# Designing a minibinder against a putative molybdenum carrier protein from Spirosoma

The surface covered by the binder was made of helices, a short strand and the adjoining loops of a putative molybdenum carrier protein from Spirosoma. It presented leucine, valine and cysteine side chains alongside charged and polar ones. The binder, 68 residues long, met it with a loop and the face of a β-sheet.

Target sequence, possibly a single domain of the protein: MSFYPLERVISGGQTGIDQLGLEVARSLGIPTGGTAPKGYMTEDGPNQQLCDYGLIEHSSAKYPPRTRANVQQSDGTVLFGNLIGGTRQTLDFCVQERKPCCVNPNADQLRDWLVEYKIRTLNVAGNRMSGLSGEQLQQYRHVLTNALQQYAGSGR

Starting binder: MKKKMDKKKVLESADDPSLNGITDITYEGEKYPALFFEQDGSLYLLAQDEDGDRTEFKLNDDGIFVEV

Folding the sequences together gives this model.
């Protein structure tokens, strides 16, 4: 049994890695949440389905305020993708807020990191869908699924 | 202008220099929160000062972190 089992996955609700994190957690029965921009805005426009994942709206419709909120409200962040744009901004917030950040791990690295840094609330962040190939998305899904599978059903 | 840090000095100043965790480093008399991470087989260091200026370094073959 893990000393600090993962209890929740959060994200900002953006297309790509943010939504992948929510989808994988839901598929494993792990509670989800997070903070989305006002209006549940994404690259593809408003996504009201984020409310069903437990995301709440930030007072700002801009991305950076809710990005910082998710970092602050987590025990640590896993990042996938190229460290540019909003993904780089997330990395910057992790340093600024003194929160651990696991950068582009494989499944074993992520699994070990979750235990090492005692992550109960995991923020998942990374590139938007427009910055990802289908192959990259499937690889990141594999990493998340395998690393989080030991926590399946934690929301009972 | 790029900054250079000797890896040995950076590691000696860190409170807890483990990968993917946040620690403090001391450089030229000032403390910075910093993150060590690996990407594509290379070691990187991301540090921020009180003004929010972010500086990323990559470890070169001579053991020196060079701003990227």
């Amino acid at each position: 049994m893990s000393f600090y089992p993962l209890e929740r996955v959060i994200s900002g609700g953006q297309t790509g890695i943010d939504q992948l994190g929510l989808e994988v957690a839901r598929s494993l029965g792990i509670p989800t949440g997070g903070t989305a921009p006002k209006g549940y805005m994404t690259e593809d426009g408003p996504n009201q389905q984020l409310c069903d994942y437990g995301l709440i709206e930030h007072s700002s419709a801009k991305y950076p305020p809710r990005t910082r909120a998710n970092v602050q409200q987590s025990d640590g962040t896993v990042l996938f993708g190229n460290l540019i744009g909003g993904t780089r901004q997330t990395l910057d917030f992790c340093v600024q807020e003194r929160k651990p950040c696991c950068v582009n791990p494989n499944a074993d690295q992520l699994r070990d990191w979750l235990v090492e840094y005692k992550i109960r609330t995991l923020n998942v962040a990374g590139n938007r869908m427009s910055g990802l190939s289908g192959e990259q998305l499937q690889q990141y899904r594999h990493v998340l699924t395998n690393a989080l599978q030991q926590y399946a059903g934690s929301g009972r | 202008m790029k900054k250079k840090m000797d890896k040995k000095k950076v590691l000696e100043s860190a409170d807890d220099p483990s990968l993917n965790g946040i620690t403090d480093i001391t450089y030229e008399g000032e403390k910075y929160p910093a993150l060590f991470f690996e990407q594509d087989g290379s070691l990187y260091l991301l540090a921020q000062d009180e003004d929010g200026d972010r500086t990323e370094f990559k470890l070169n073959d001579d053991g020196i972190f060079v701003e990227v």

All structures and outcomes were computed, and none was measured in an experiment. Each variant was compared with the parent sequence, meaning the best design up to that point.

## Variant 1

Binder phenylalanine 37, a strand residue lying against the target's Leu83, Leu91 and Val103, was changed to threonine. Predicted binding was sharply reduced, and no reliable complex was obtained. Threonine was probably too short and polar to cover this hydrophobic patch.

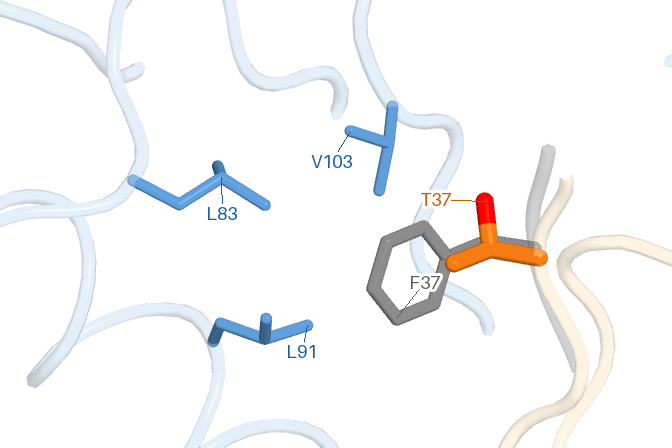
Phenylalanine 37 to threonine near Leu83, Leu91 and Val103, with the old side chain gray, the new one orange and target residues blue. Here and below, any dashes link polar atoms that lie close in one sampled model; only those that persist from model to model count as bonds in the text.

## Variant 2

Binder arginine 54, which rested on the target's Asp92 and formed a salt bridge with it, became phenylalanine. The modelled interaction got much stronger, and this became the parent sequence. The ring lay across target Asp92, Val95 and Gln96. Broader packing on the helix apparently outweighed the loss of the salt bridge, of binder Gly21's backbone hydrogen bond to target Tyr117, and of binder Pro33's contact with target Arg98.

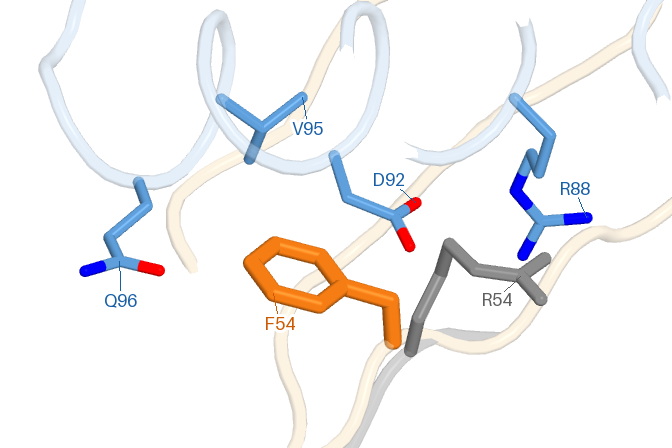
Arginine 54 to phenylalanine, with target Asp92, Val95 and Gln96.

## Variant 3

Loop asparagine 20 was changed to methionine. It had packed against the target's Cys101 and Cys102, with a backbone-to-backbone hydrogen bond to Cys101 and further hydrogen bonds to Trp113 and the Val103 backbone. The variant came out far behind in the prediction, with no dependable placement. Methionine lacks the amide that likely helped fasten the loop to the target strand.

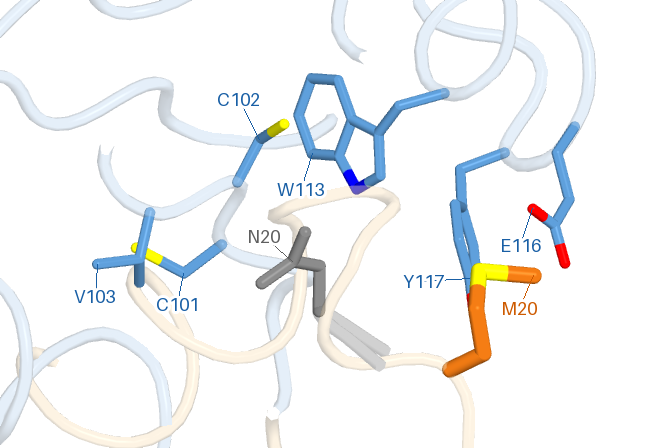
Asparagine 20 to methionine, laid onto the parent pose beside target Cys101, Cys102, Val103 and Trp113.

## Variant 4

Glycine 21 of the binder, only grazing target Pro100 and Tyr117, was replaced by serine. This was predicted to impair binding greatly. The serine packed on and hydrogen-bonded to Tyr117, but binder Leu35 moved from target Cys101 to Leu91, and binder Leu46 left target Val95. Accommodating a side chain here may have shifted the sheet.

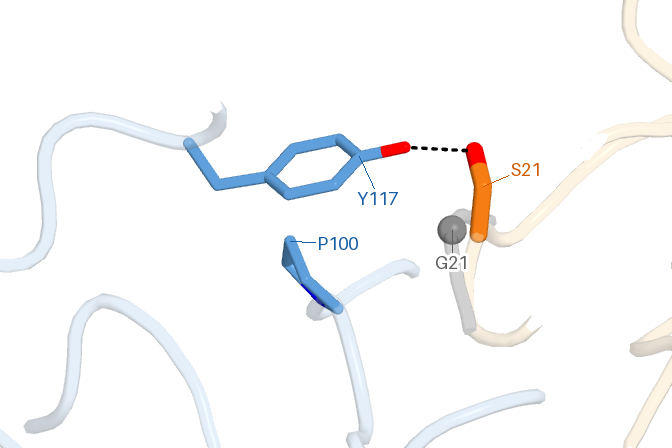
Glycine 21 to serine, with target Pro100 and Tyr117.

## Variant 5

The next change was isoleucine 22 to proline, at a loop position touching the target's Val95, Arg98 and Lys99. Predicted binding was greatly improved, and the proline was carried forward. It packed on target Arg98, Lys99 and Pro100, while binder Pro33 gained contact with Val95 and Arg98. The compact ring may have stiffened the loop and let the sheet settle closer.

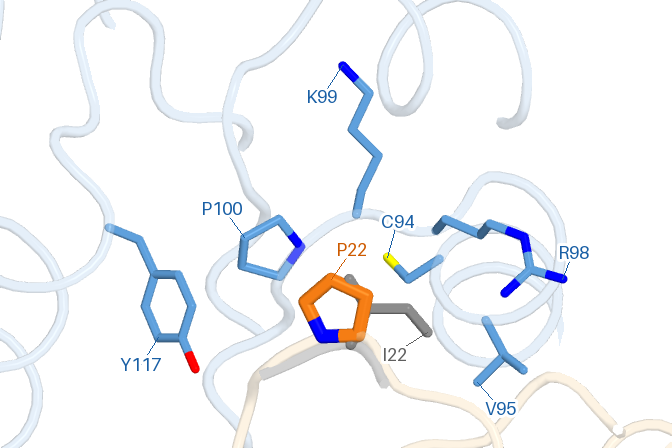
Isoleucine 22 to proline, with target Val95, Arg98, Lys99 and Pro100.

## Variant 6

This variant combined glutamate 38 to aspartate, leucine 46 to isoleucine, phenylalanine 54 to tryptophan and glutamate 56 to aspartate. On the target, Glu38 had brushed Val103, Leu46 had covered Leu91 and Val95, Phe54 had lain along the helix, and Glu56 had paired with Arg88.

The modelled interaction got much weaker. Asp38, Trp54 and Asp56 kept their predecessors' partners, but Ile46 lost Val95. Binder Leu35 gained Val95, while Pro33, Phe37 and Gln39 lost target Val95, Leu91 and Leu83, respectively. Poorer hydrophobic packing was a plausible cause, though no single change could be blamed.

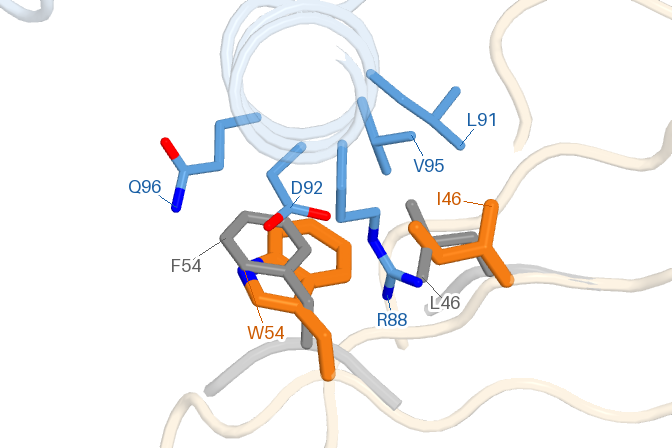
Phenylalanine 54 to tryptophan and leucine 46 to isoleucine, with target Leu91, Asp92, Val95 and Gln96.

## Variant 7

Binder glutamate 38, in marginal contact with target Val103, was changed to arginine. Predicted binding fell steeply. The arginine's contact was equally faint, but the loop rearranged: binder Asp16, Ser18 and Asn20 gained hydrogen bonds to target Tyr117, while Asn20 lost its backbone pairing with Cys101 and its packing on both cysteines. That pairing seemed the more valuable, although the contacts did not explain why the loop moved.

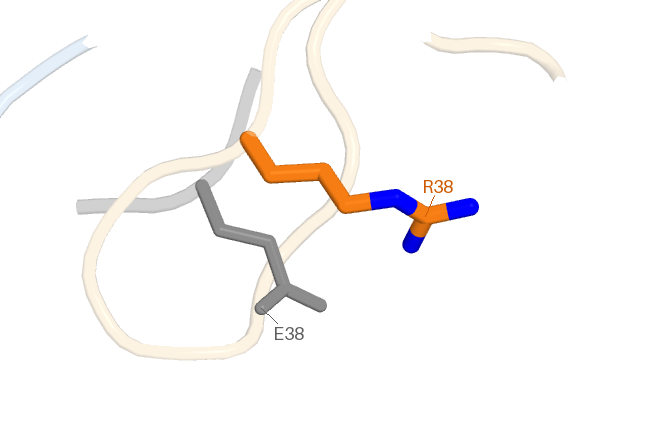
Glutamate 38 to arginine, with no target residue close enough to draw.

## Variant 8

Leucine 19 went to arginine, proline 22 to alanine, phenylalanine 37 to arginine and phenylalanine 54 to leucine. Leu19 had skimmed target Tyr117, Pro22 had sat against Arg98 through Pro100, and the rings had covered the hydrophobic patch and the helix.

The prediction put this variant far behind, in a different pose. Arg19, Arg37 and Leu54 made no lasting contact, and Ala22 only grazed target Val95 and Arg98. Removing several packing groups at once probably undid the original fit.

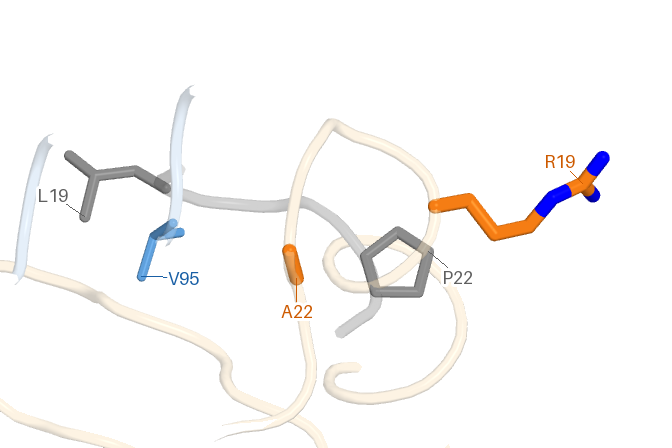
Proline 22 to alanine and leucine 19 to arginine, with the parent laid onto the new pose near target Val95.

## Variant 9

Binder proline 33, packed against the target's Val95 and Arg98, became aspartate. Predicted binding was essentially unchanged, and the parent sequence stayed. A new salt bridge to Arg98 appeared to compensate for the lost packing.

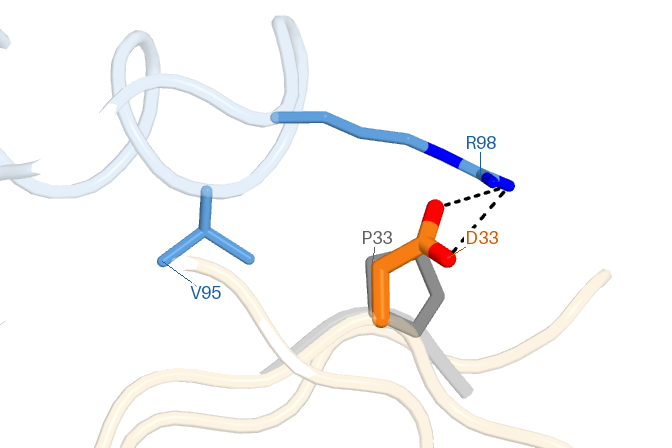
Proline 33 to aspartate, with target Val95 and Arg98.

## Variant 10

Lysine replaced binder leucine 35, which had rested on target Cys101. The change was predicted to impair binding severely and left the binder's placement uncertain. Burying a charge among nonpolar groups was the likely cost.

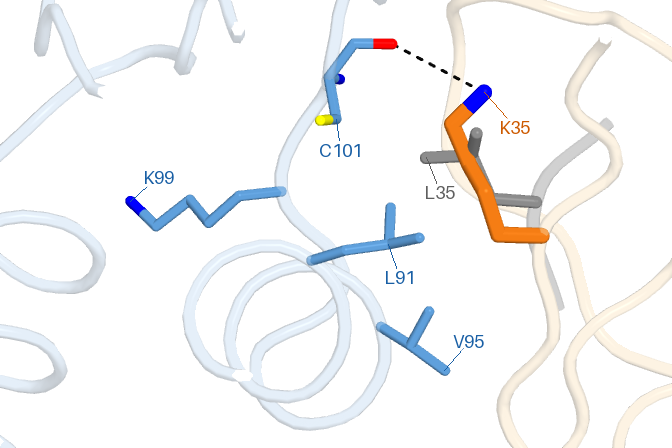
Leucine 35 to lysine, with target Leu91, Val95, Lys99 and Cys101.

## Variant 11

The changes were leucine 19 to phenylalanine, glycine 21 to asparagine, glutamine 39 to leucine and glutamate 56 to proline. The loop pair had lightly touched target Tyr117, Gln39 had packed on Leu83 and hydrogen-bonded to Asn104, and Glu56 had bridged to Arg88.

Predicted binding was greatly reduced, with no trustworthy complex. Losing those polar partners, putting proline in a strand or filling position 21 could each have contributed.

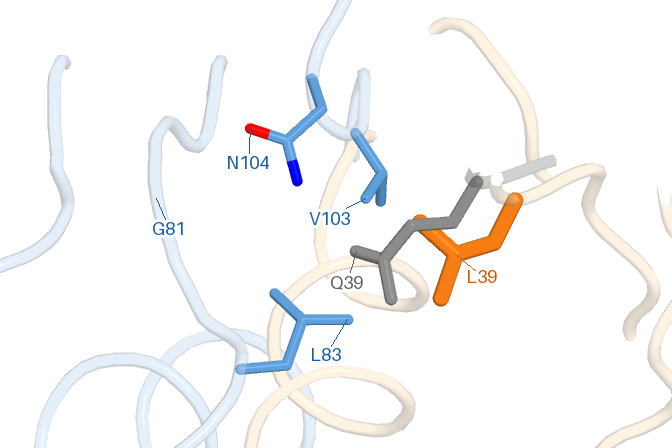
Glutamine 39 to leucine, laid onto the parent pose near target Leu83, Val103 and Asn104.

## Variant 12

Here leucine 19 became lysine, asparagine 20 alanine, proline 33 serine and phenylalanine 54 arginine. The original residues had respectively met the target at Tyr117 (faintly), the Cys101 strand, Val95 and Arg98, and the helix around Asp92.

The variant finished far behind in the prediction and could not be placed reliably. This fitted the single changes at positions 20 and 54, which had favored asparagine and phenylalanine, but the effects could not be separated.

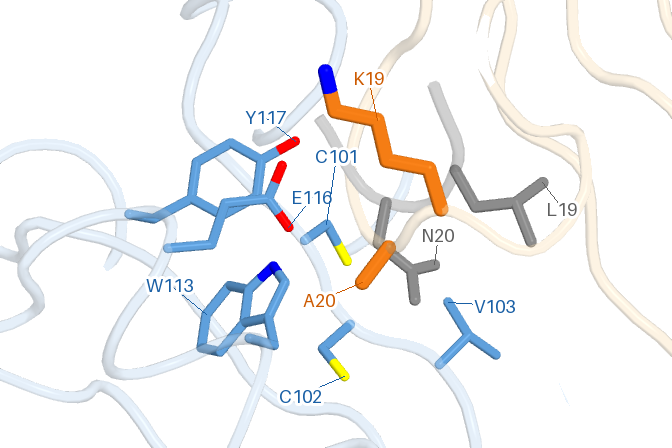
Asparagine 20 to alanine and leucine 19 to lysine, with target Cys101, Cys102, Trp113 and Tyr117.

## Variant 13

Proline 33, the binder residue against target Val95 and Arg98, was changed to leucine. The modelled interaction weakened greatly, and no clear pose emerged. Leucine may have been too bulky here, and unlike aspartate it offered Arg98 no polar partner.

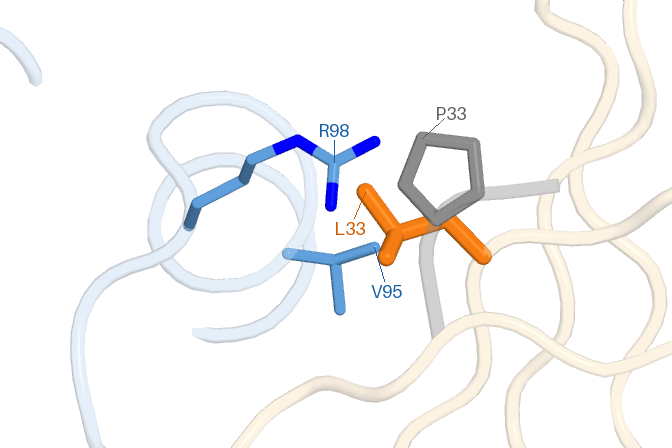
Proline 33 to leucine, with target Val95 and Arg98.

## Variant 14

Valine 10 to leucine was combined with proline 33 to serine, leucine 35 to valine and glutamine 39 to glutamate. Val10, in the binder's helix, had no persistent target contact. The others had touched target Val95 and Arg98, Cys101, and Leu83 and Asn104, respectively.

Together they were predicted to impair binding heavily, leaving no credible complex. Smaller side chains at 33 and 35 might have left gaps, but the cause remained unresolved.

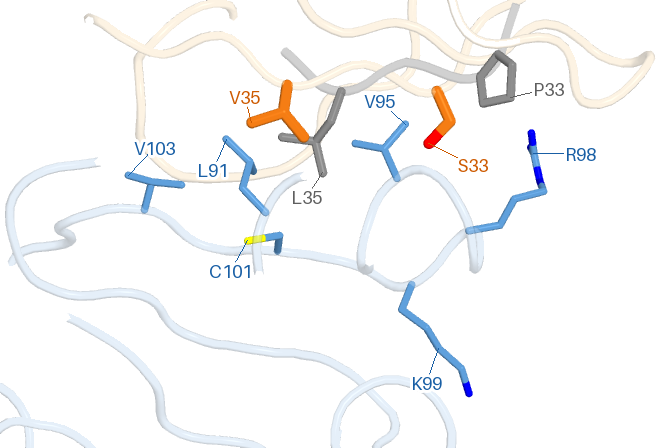
Leucine 35 to valine and proline 33 to serine, with target Val95, Arg98 and Cys101.

## Variant 15

This variant carried leucine 19 to histidine, glutamine 39 to lysine, leucine 46 to phenylalanine and phenylalanine 54 to leucine. Leu19 had grazed target Tyr117, Gln39 had met Leu83 and Asn104, and Leu46 and Phe54 had shared the helix around Val95.

Predicted binding dropped sharply, and the pose was uncertain. Exchanging ring and leucine may have crowded one site and underfilled the other, though neither change was tested alone.

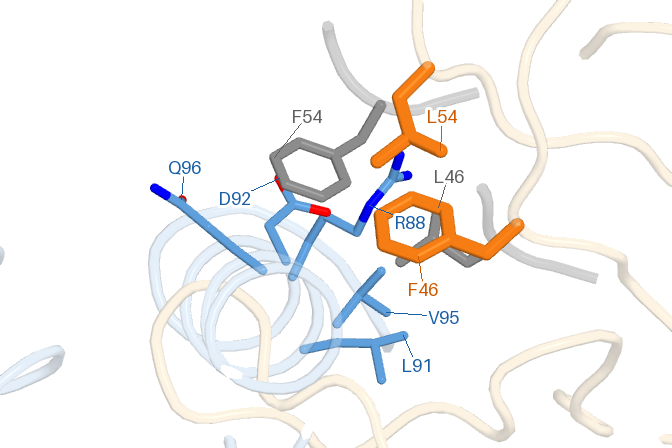
Phenylalanine 54 to leucine and leucine 46 to phenylalanine, laid onto the parent pose by target Leu91, Asp92, Val95 and Gln96.

## Variant 16

Binder leucine 35, in contact with target Cys101, became isoleucine. The prediction came out about level, so leucine was retained. Isoleucine packed on target Val95 instead, and binder Phe54 lost Gln96. A nonpolar side chain of equal size seemed to be tolerated.

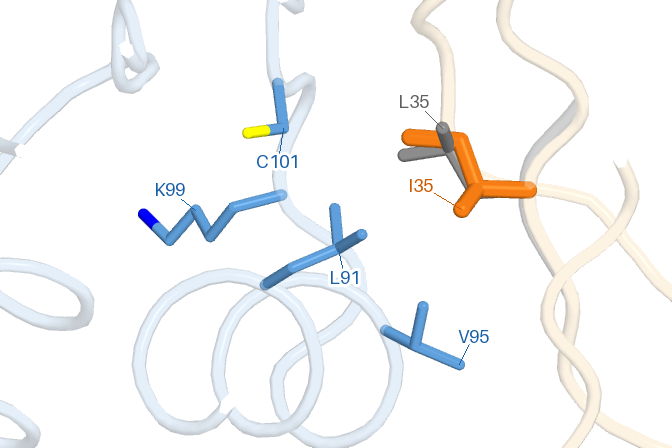
Leucine 35 to isoleucine, with target Val95 and Cys101.

## Variant 17

Binder leucine 46, spanning the target's Leu91 and Val95, was shortened to alanine. Predicted binding was reduced. Alanine still touched Leu91 but no longer reached Val95, probably leaving a gap against the helix.

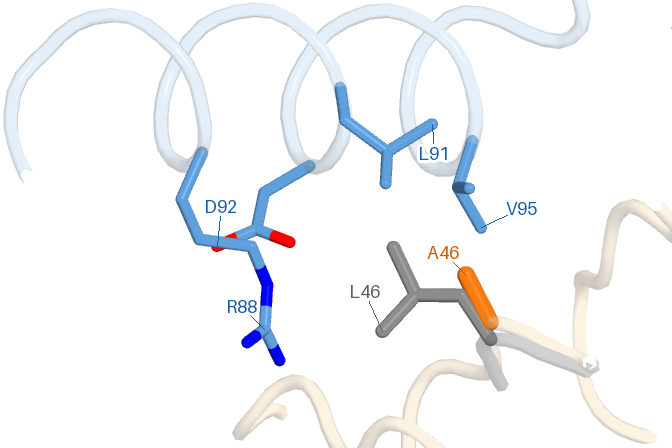
Leucine 46 to alanine, with target Leu91 and Val95.

## Variant 18

Phenylalanine took the place of binder leucine 35, the residue lying on target Cys101. The modelled interaction became much weaker. The ring reached Leu91, Val95 and Cys101, but binder Pro33 lost Val95 and Arg98, and binder Leu46 lost Val95. The rigid ring apparently wedged its neighbors away from the target.

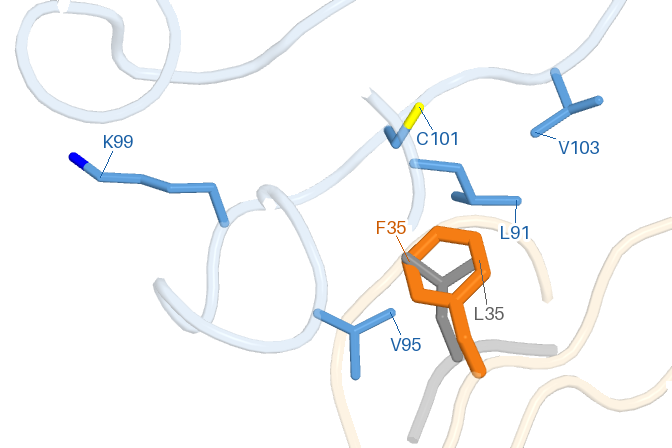
Leucine 35 to phenylalanine, with target Leu91, Val95 and Cys101.

## Variant 19

Proline 33 was changed to threonine, leucine 35 to methionine, glutamine 39 to asparagine and glutamine 48 to methionine. On the target, Pro33 had touched Val95 and Arg98, Leu35 had touched Cys101, Gln39 had met Leu83 and Asn104, and Gln48 had barely reached Gln96.

The variant came out ahead in the prediction, and all four changes were kept. Thr33 preserved the packing and added a hydrogen bond to Arg98. Met35 covered Val95, Pro100 and Cys101, perhaps because a flexible chain could fit where a ring could not. Asn39 kept the bond to Asn104 but lost Leu83, and Met48 packed on Gln96. The gain could be credited only to the combination.

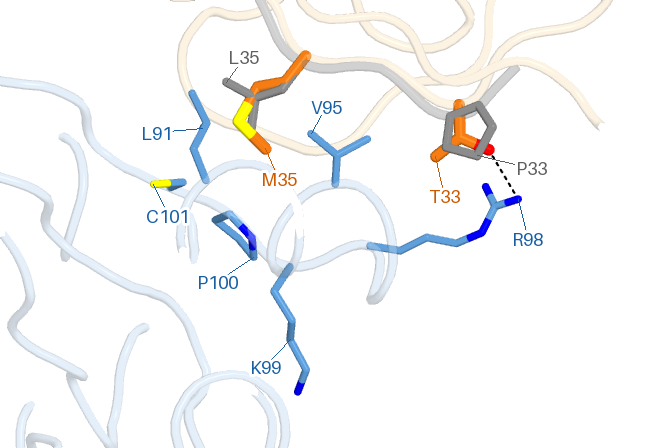
Leucine 35 to methionine and proline 33 to threonine, with target Val95, Arg98, Pro100 and Cys101.

## The final design and the target's preferences

Variant 19 was the best design overall, adding its changes to Phe54 and Pro22. It had a confidently modelled interface, and its predicted binding was far better than that of the starting binder.

Final binder: MKKKMDKKKVLESADDPSLNGPTDITYEGEKYTAMFFENDGSLYLLAMDEDGDFTEFKLNDDGIFVEV

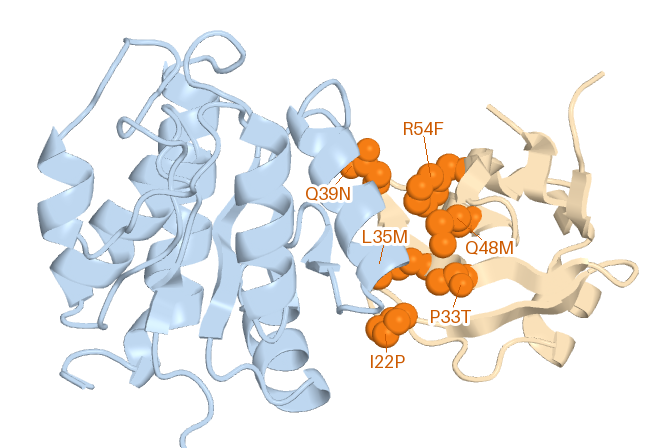
The final complex, with the target pale blue, the binder pale orange and side chains differing from the start as orange spheres.

The predictions favored a closely fitted nonpolar face over the target's Leu83, Leu91, Val95, Cys101 and Val103. On the binder, this meant phenylalanine at 37, leucine at 46, a medium-sized aliphatic side chain or methionine at 35, and phenylalanine at 54 along the helix. In the loop they favored Asn20 paired with the target strand, glycine at 21 and proline at 22.

Around the rim, target Arg98 accepted proline or a short polar partner at binder position 33. The final design also had salt bridges from binder Asp24 to Arg98 and Glu56 to Arg88, with Asn39 bonded to Asn104 and Met48 on Gln96, though none was tested alone.

The predictions argued against small side chains at 37 and 46, lysine or an aromatic ring at 35, leucine at 33 and arginine at 38. New contacts, including hydrogen bonds to target Tyr117, did not pay when they came at the expense of the central packing or the strand pairing.